The target is a site-specific recombinase from Vibrio, or possibly one domain of it.

Target sequence: MAQARSLSRSEMKRALDTCLLMSNPLQKQSILSLSFSGLRVTELTLLTVEDVIAKGGKLKNEIYLRASITKGCKPRTVWLSKSTLQILSQYIDHRRNKRLGMITDSKQYAGLNPKSKLILSSKGAGYCLKAKVKTIQDGSKRTYYNNDTVEALIRSIYARCGLHGARSHSGRRSLATTLNRKGIELEAIGKVLGHSPRNLNITLDYIDISDIQLEKLYSLAL

Starting minibinder sequence: NPRIDRLQRELESLLFFLAYVDIFIDDDGSGSSEAQEAQREFDEGLARFRALFAEFEAALAAQ

The predicted pose of the binder on its target:
Amino acid sequence: MAQARSLSRSEMKRALDTCLLMSNPLQKQSILSLSFSGLRVTELTLLTVEDVIAKGGKLKNEIYLRASITKGCKPRTVWLSKSTLQILSQYIDHRRNKRLGMITDSKQYAGLNPKSKLILSSKGAGYCLKAKVKTIQDGSKRTYYNNDTVEALIRSIYARCGLHGARSHSGRRSLATTLNRKGIELEAIGKVLGHSPRNLNITLDYIDISDIQLEKLYSLAL
Amino acid sequence: NPRIDRLQRELESLLFFLAYVDIFIDDDGSGSSEAQEAQREFDEGLARFRALFAEFEAALAAQ
Repeated sequence: MAQARSLSRSEMKRALDTCLLMSNPLQKQSILSLSFSGLRVTELTLLTVEDVIAKGGKLKNEIYLRASITKGCKPRTVWLSKSTLQILSQYIDHRRNKRLGMITDSKQYAGLNPKSKLILSSKGAGYCLKAKVKTIQDGSKRTYYNNDTVEALIRSIYARCGLHGARSHSGRRSLATTLNRKGIELEAIGKVLGHSPRNLNITLDYIDISDIQLEKLYSLAL
Repeated sequence: NPRIDRLQRELESLLFFLAYVDIFIDDDGSGSSEAQEAQREFDEGLARFRALFAEFEAALAAQ
């Protein structure tokens, strides 16, 4: 059984560049850039044009993820880097050139239908979440939602650039290591990511640093 | 506590932002305009993170 591997800085950049060798390249770059910005696959697939583009046509560098698309109905603000905005701008141009999800009589929202999904297939359709039912240990059933198509698409990008075993969440594994090398204290990272015992276990998965630093992070997150 | 939860989510988003911006800062020492812009973007984001983290710590202490 292969563990999901963390991505280095150069591997993340290689994955973005690899999209340009694949079909529908700007859509793939947009998916990866949003995932690297901290959106879950379910969240980025439910984003609409109006979530990301202001009425006047300008891309938002801070987007509000409304409760209806977030896990646990916990809305949040996500910041988009200039590099992400450049990729999205090119993807929006591509949508206009292919006339995917247009509005006929409006110059608003860069000419796109504000209620359409941001991320479309090459045929102009949004991706649907699939309800899944899982029987858990006590025999009860839980319903959850997933997008297997977009998850498989992300895995195909990683496979194409030689990042076998990387998954849609692999970018998060390098987060703490990168930030600590850039001078953010491990205790600050741990407090932000490991507020509860459950979140602490997630934080330890994101740390690729010495055992001494791990012990310090663990002790401060409690 | 909804205030602490909100601050925590915003801080997490800033950590992702900083980690992503970092991939465009000089790996090769080129000093390109893209790398210089990424560095400025990182520095601004870090200042925002530190300000918001101070609010988060204050909210935790008041709990």

All structures here are models of the target–binder complex, and all binding outcomes are predictions from them, not measurements.

What does D27→E do to a binder loop residue that forms a salt bridge with target R9?

Result: The mutant scores far below the starting design and cannot be placed reliably on the target. The charge is unchanged, so side-chain length may matter here.

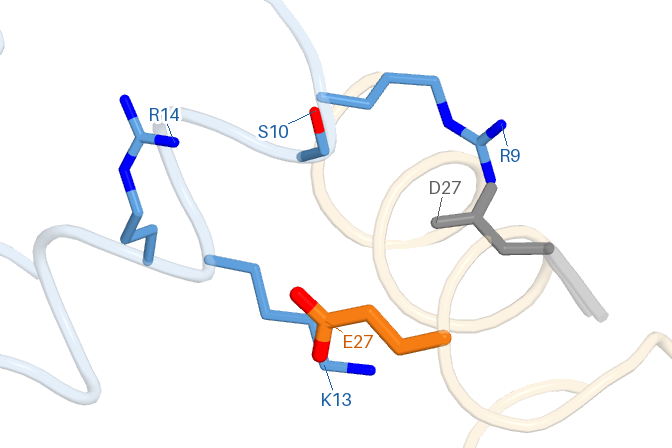
D27→E overlaid on the earlier pose near target R9 and K13, with the old side chain gray, the new one orange and target residues blue. In every panel, a dashed line is a polar contact in that particular model; the text follows the consensus of the predictions, so the two can differ.

The binder's first helix pairs E12 with target R172 and rests it against L193, while binder L18 grazes target L179 and I184. How does E12→D + L18→A fare?

Result: Predicted affinity is far lower, and the binding mode is uncertain. Aspartate may fall short of the arginine, though either mutation could be responsible.

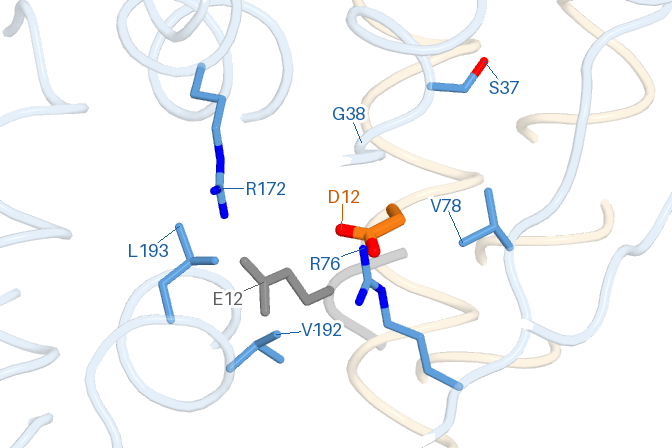
E12→D overlaid on the earlier pose near target R172 and L193.

What about E41→W + R48→W in the binder's second helix? E41 touches target S81 and hydrogen-bonds to the K82 backbone, while R48 pairs with target E62 and lies against W79.

Result: This mutant is far inferior by the score, with no dependable pose. Two bulky rings may fit poorly where flexible, charged side chains made polar contacts.

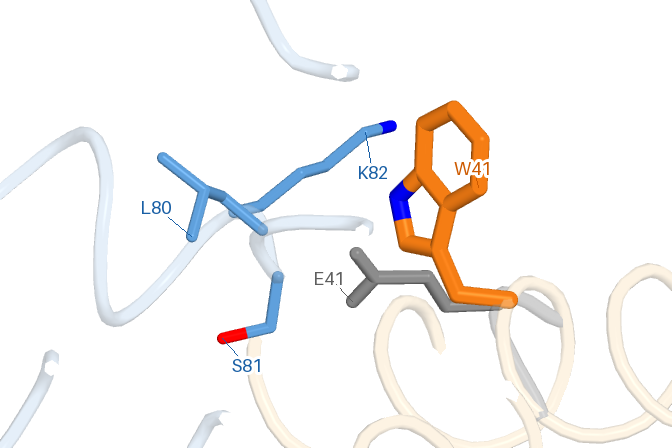
E41→W overlaid on the earlier pose near target S81 and K82.

What happens with E12→N alone, which neutralizes the binder's partner for target R172?

Result: Binding is predicted to be far weaker, and no clear complex emerges. Glutamate's charge, its reach or both probably matter.

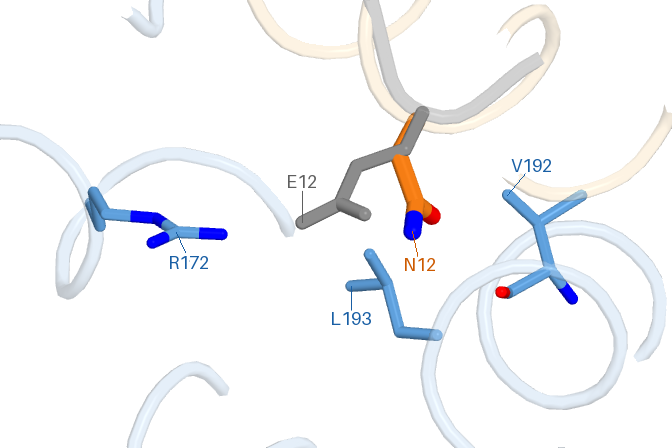
E12→N overlaid on the earlier pose near target R172, V192 and L193.

Binder Y20 lies against target L16 and F36 and hydrogen-bonds to S33, while binder E57 forms a salt bridge with target K191. What does Y20→D + E57→Y do?

Result: It scores above the starting design and becomes the best design so far. D20 hydrogen-bonds to target S81 and T84, and Y57 leans on target K191. Binder I23 now reaches target F36, and binder F24 reaches target L16. A smaller residue at 20 may make room for these hydrophobic loop residues, but neither mutation is tested alone.

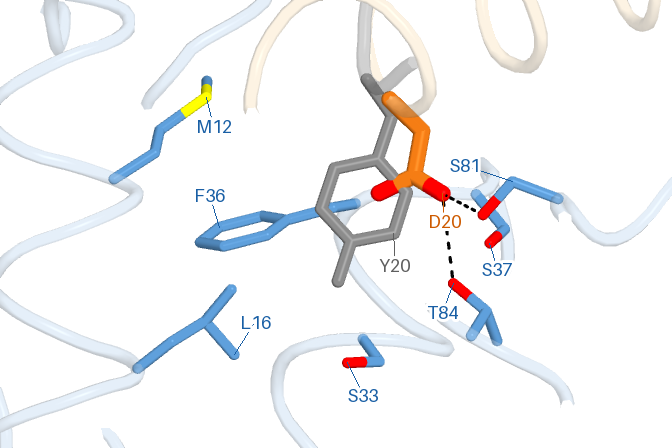
Y20→D among target L16, S33, F36, S81 and T84.

How does F16→I fare, replacing a binder ring that touches target S37, G38, R172 and L175?

Result: Predicted affinity is about the same, and F16 stays. Isoleucine still meets target S37 and G38 and adds I202. Binder A19 and D20 pick up target R172, while binder R9 loses target P75 and R76, so gains and losses may cancel.

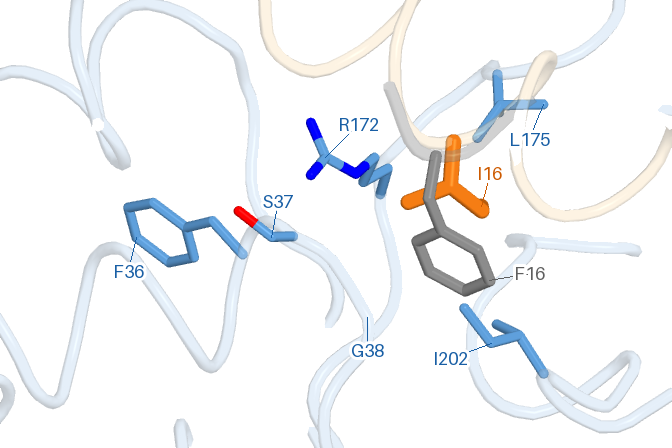
F16→I beside target S37, G38, R172, L175 and I202.

And F16→L + E37→R, which replaces the same ring and reverses the charge of a binder residue paired with target K82?

Result: The mutant scores far below the best design so far, and its placement is unreliable. Arginine may repel the lysine, or leucine may fit the ring's site poorly.

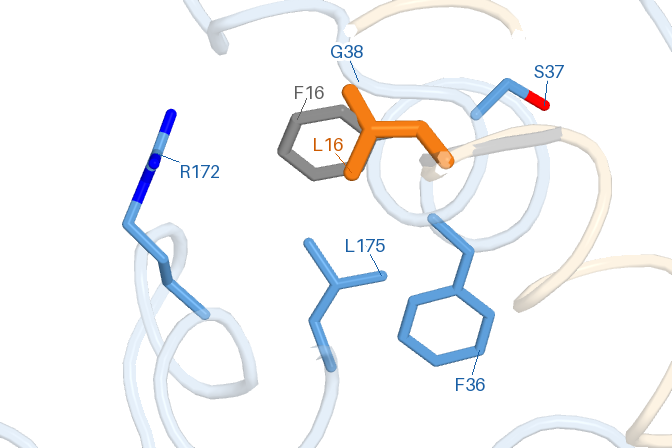
F16→L overlaid on the earlier pose near target S37, G38 and L175.

Binder E10 rests on target W79, and binder F56 on target K191 and V192. What comes of E10→N + F56→P?

Result: It is predicted to bind far worse, with no trustworthy pose. Proline lacks the backbone hydrogen-bond donor a helix uses and may disturb the second helix, although asparagine could contribute too.

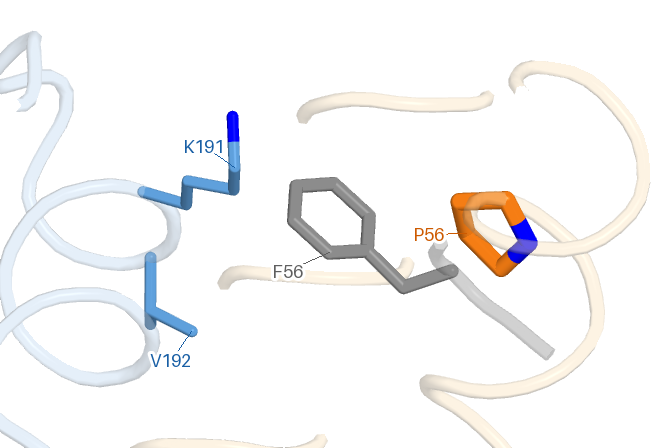
F56→P overlaid on the earlier pose near target K191 and V192.

What about E12→Y + F56→E? In the best design so far, E12 touches only target L193, while F56 covers target K191 and V192.

Result: This pair is far inferior by the score and yields no convincing complex. Tyrosine may crowd its site, and glutamate may be a poor substitute for a nonpolar ring.

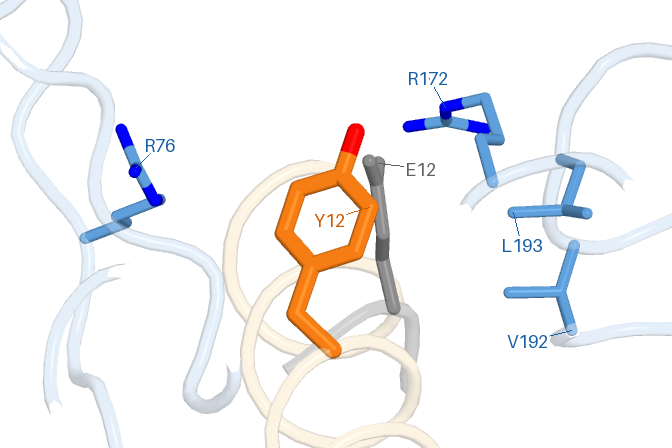
E12→Y overlaid on the earlier pose near target R76, R172 and L193.

Binder D20 hydrogen-bonds to target S81 and T84, and the backbone of binder I25 to target R9. What does D20→N + I25→V change?

Result: The mutant is predicted to bind more tightly, and both mutations are kept. N20 bonds to the backbone of target F36, while V25 preserves the R9 bond. The backbones of binder L18 and A19 gain bonds to target K182. Asparagine can donate a hydrogen bond where aspartate cannot, which may help, though valine's share is unknown.

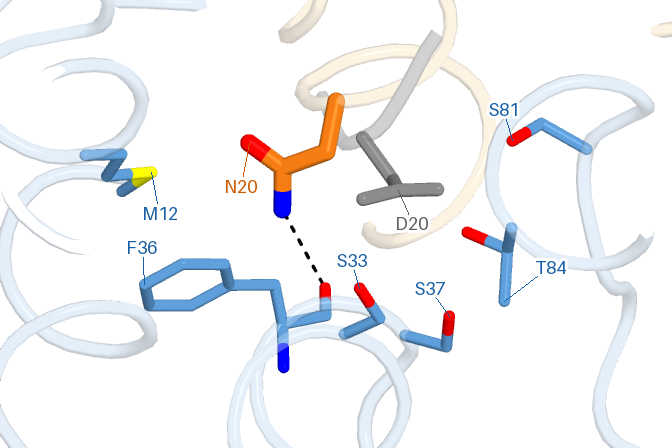
D20→N among target F36, S81 and T84.

Besides those backbone bonds, binder L18 touches target I184, and binder A19 touches target T178 and L179. How does L18→I + A19→V compare?

Result: Predicted affinity is lower. I18 meets target L179 and V19 adds target L175, but both bonds to K182 disappear, as does the bond from binder N20 to target F36. Side chains that branch close to the backbone may shift how this helix sits.

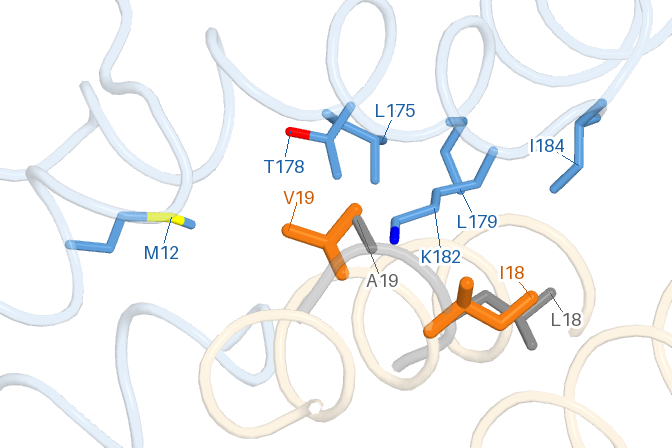
L18→I + A19→V facing target L175, T178, L179, K182 and I184.

What does E10→D do, shortening the binder acid that rests on target W79?

Result: It is superior by the score and becomes the best design so far. D10 keeps that contact and hydrogen-bonds to the backbone of target T77. Binder R6 now engages target R76 and T77, and binder S13 touches target V78. The shorter acid may let the helix settle against this target strand.

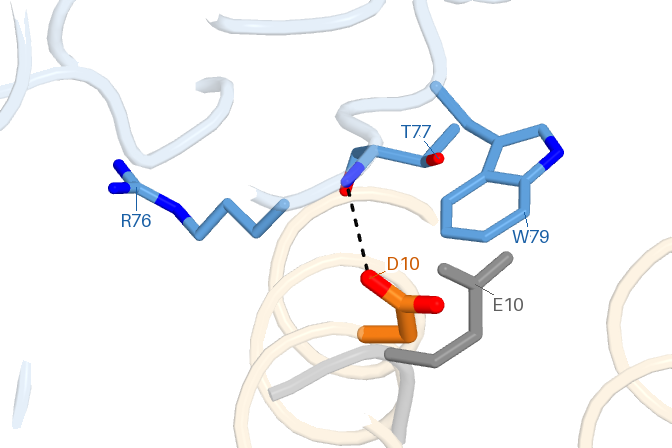
E10→D beside target R76, T77 and W79.

What about V25→P, where the binder's loop backbone hydrogen-bonds to target R9?

Result: The mutant is predicted to bind more weakly. P25 only grazes that arginine. Binder D22 loses its backbone bond to it and its salt bridge with target K182, and binder I23 leaves target M12. Proline's rigid ring probably reshapes the loop.

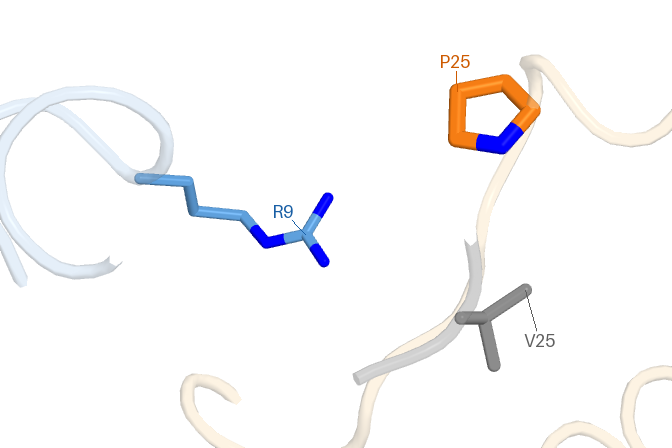
V25→P near target R9, with the old binder overlaid on the new pose.

Binder L15 nestles among target L179, V192 and L193, and binder E41 bonds to the backbone of target K82. How does L15→H + E41→R fare?

Result: It scores far below the best design so far, without a credible pose. Polar histidine probably suits the hydrophobic patch poorly, and arginine may repel the lysine.

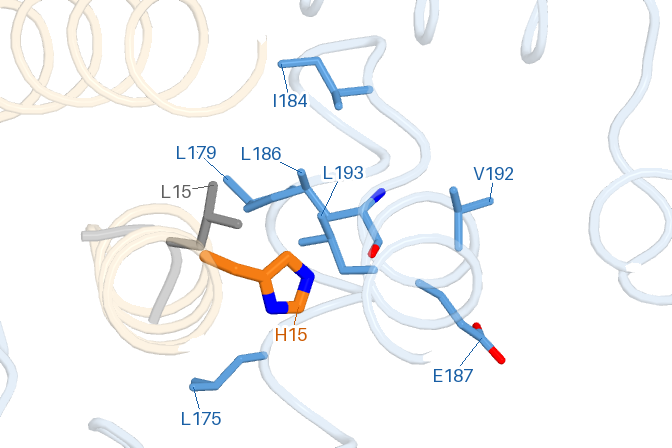
L15→H facing target L179, V192 and L193.

What happens with R6→K + E41→I, changing the binder's contacts with target R76 and T77 at one site and K82 at the other?

Result: Predicted binding is far worse. K6 merely brushes target P75 and T77, and I41 touches target K82 without a hydrogen bond. Binder D26 also loses its salt bridge with target K13. The lost polar contacts may outweigh new bonds to target R172, but the two mutations cannot be separated.

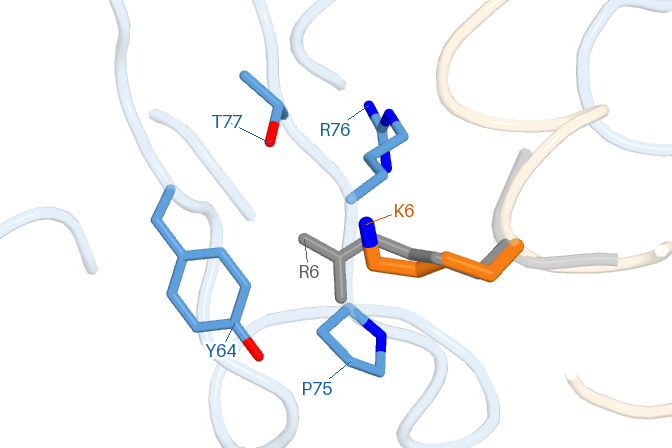
R6→K near target P75, R76 and T77.

What does E37→W do to a binder residue that forms a salt bridge with target K82?

Result: The mutant scores about level with the best design so far and is not adopted. Tryptophan still lies against the lysine, suggesting that the salt bridge is dispensable or that ring contact makes up for it.

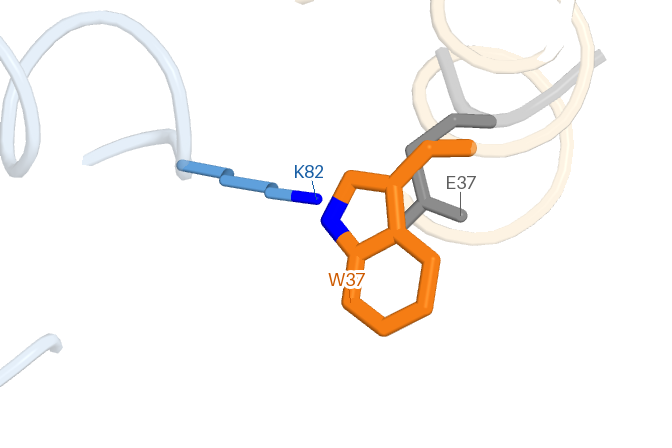
E37→W beside target K82.

The best design overall carries E10→D + Y20→N + I25→V + E57→Y. Its interface is modeled with confidence, and it is predicted to bind far better than the start.

Final sequence: NPRIDRLQRDLESLLFFLANVDIFVDDDGSGSSEAQEAQREFDEGLARFRALFAEFYAALAAQ

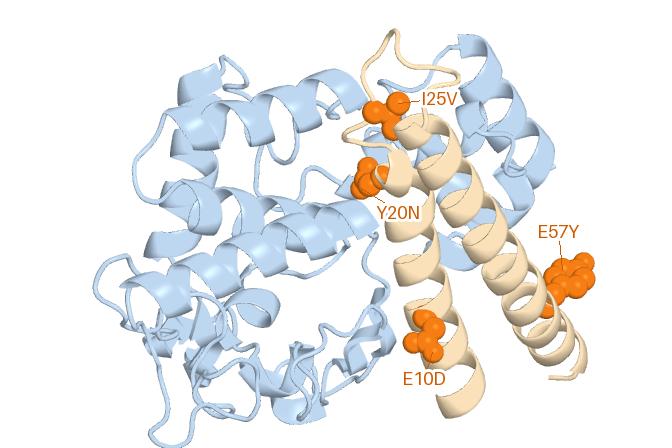
The final complex, with the target pale blue, the binder pale orange and side chains that differ from the start as orange spheres.

What does this target want from a binder?

The predictions favor a hydrophobic face on the first helix: binder L14 and F17 on target W79, binder L15 on target L179, V192 and L193, and phenylalanine or isoleucine at binder position 16. The binder's loop adds I23 and F24 against target L16, and its second helix adds F53 and F56 against target K191.

Around this core, they favor polar side chains of particular lengths. Binder D10 and N20 reach the target backbone, while binder E12 pairs with target R172 and binder D27 with target R9. Binder position 37 accepts glutamate or tryptophan.

They disfavor replacing binder E12, lengthening D27 or putting proline at 25. Binder R6, L15, L18, A19, E41 and F56 also look worth keeping, although that evidence comes only from paired mutations.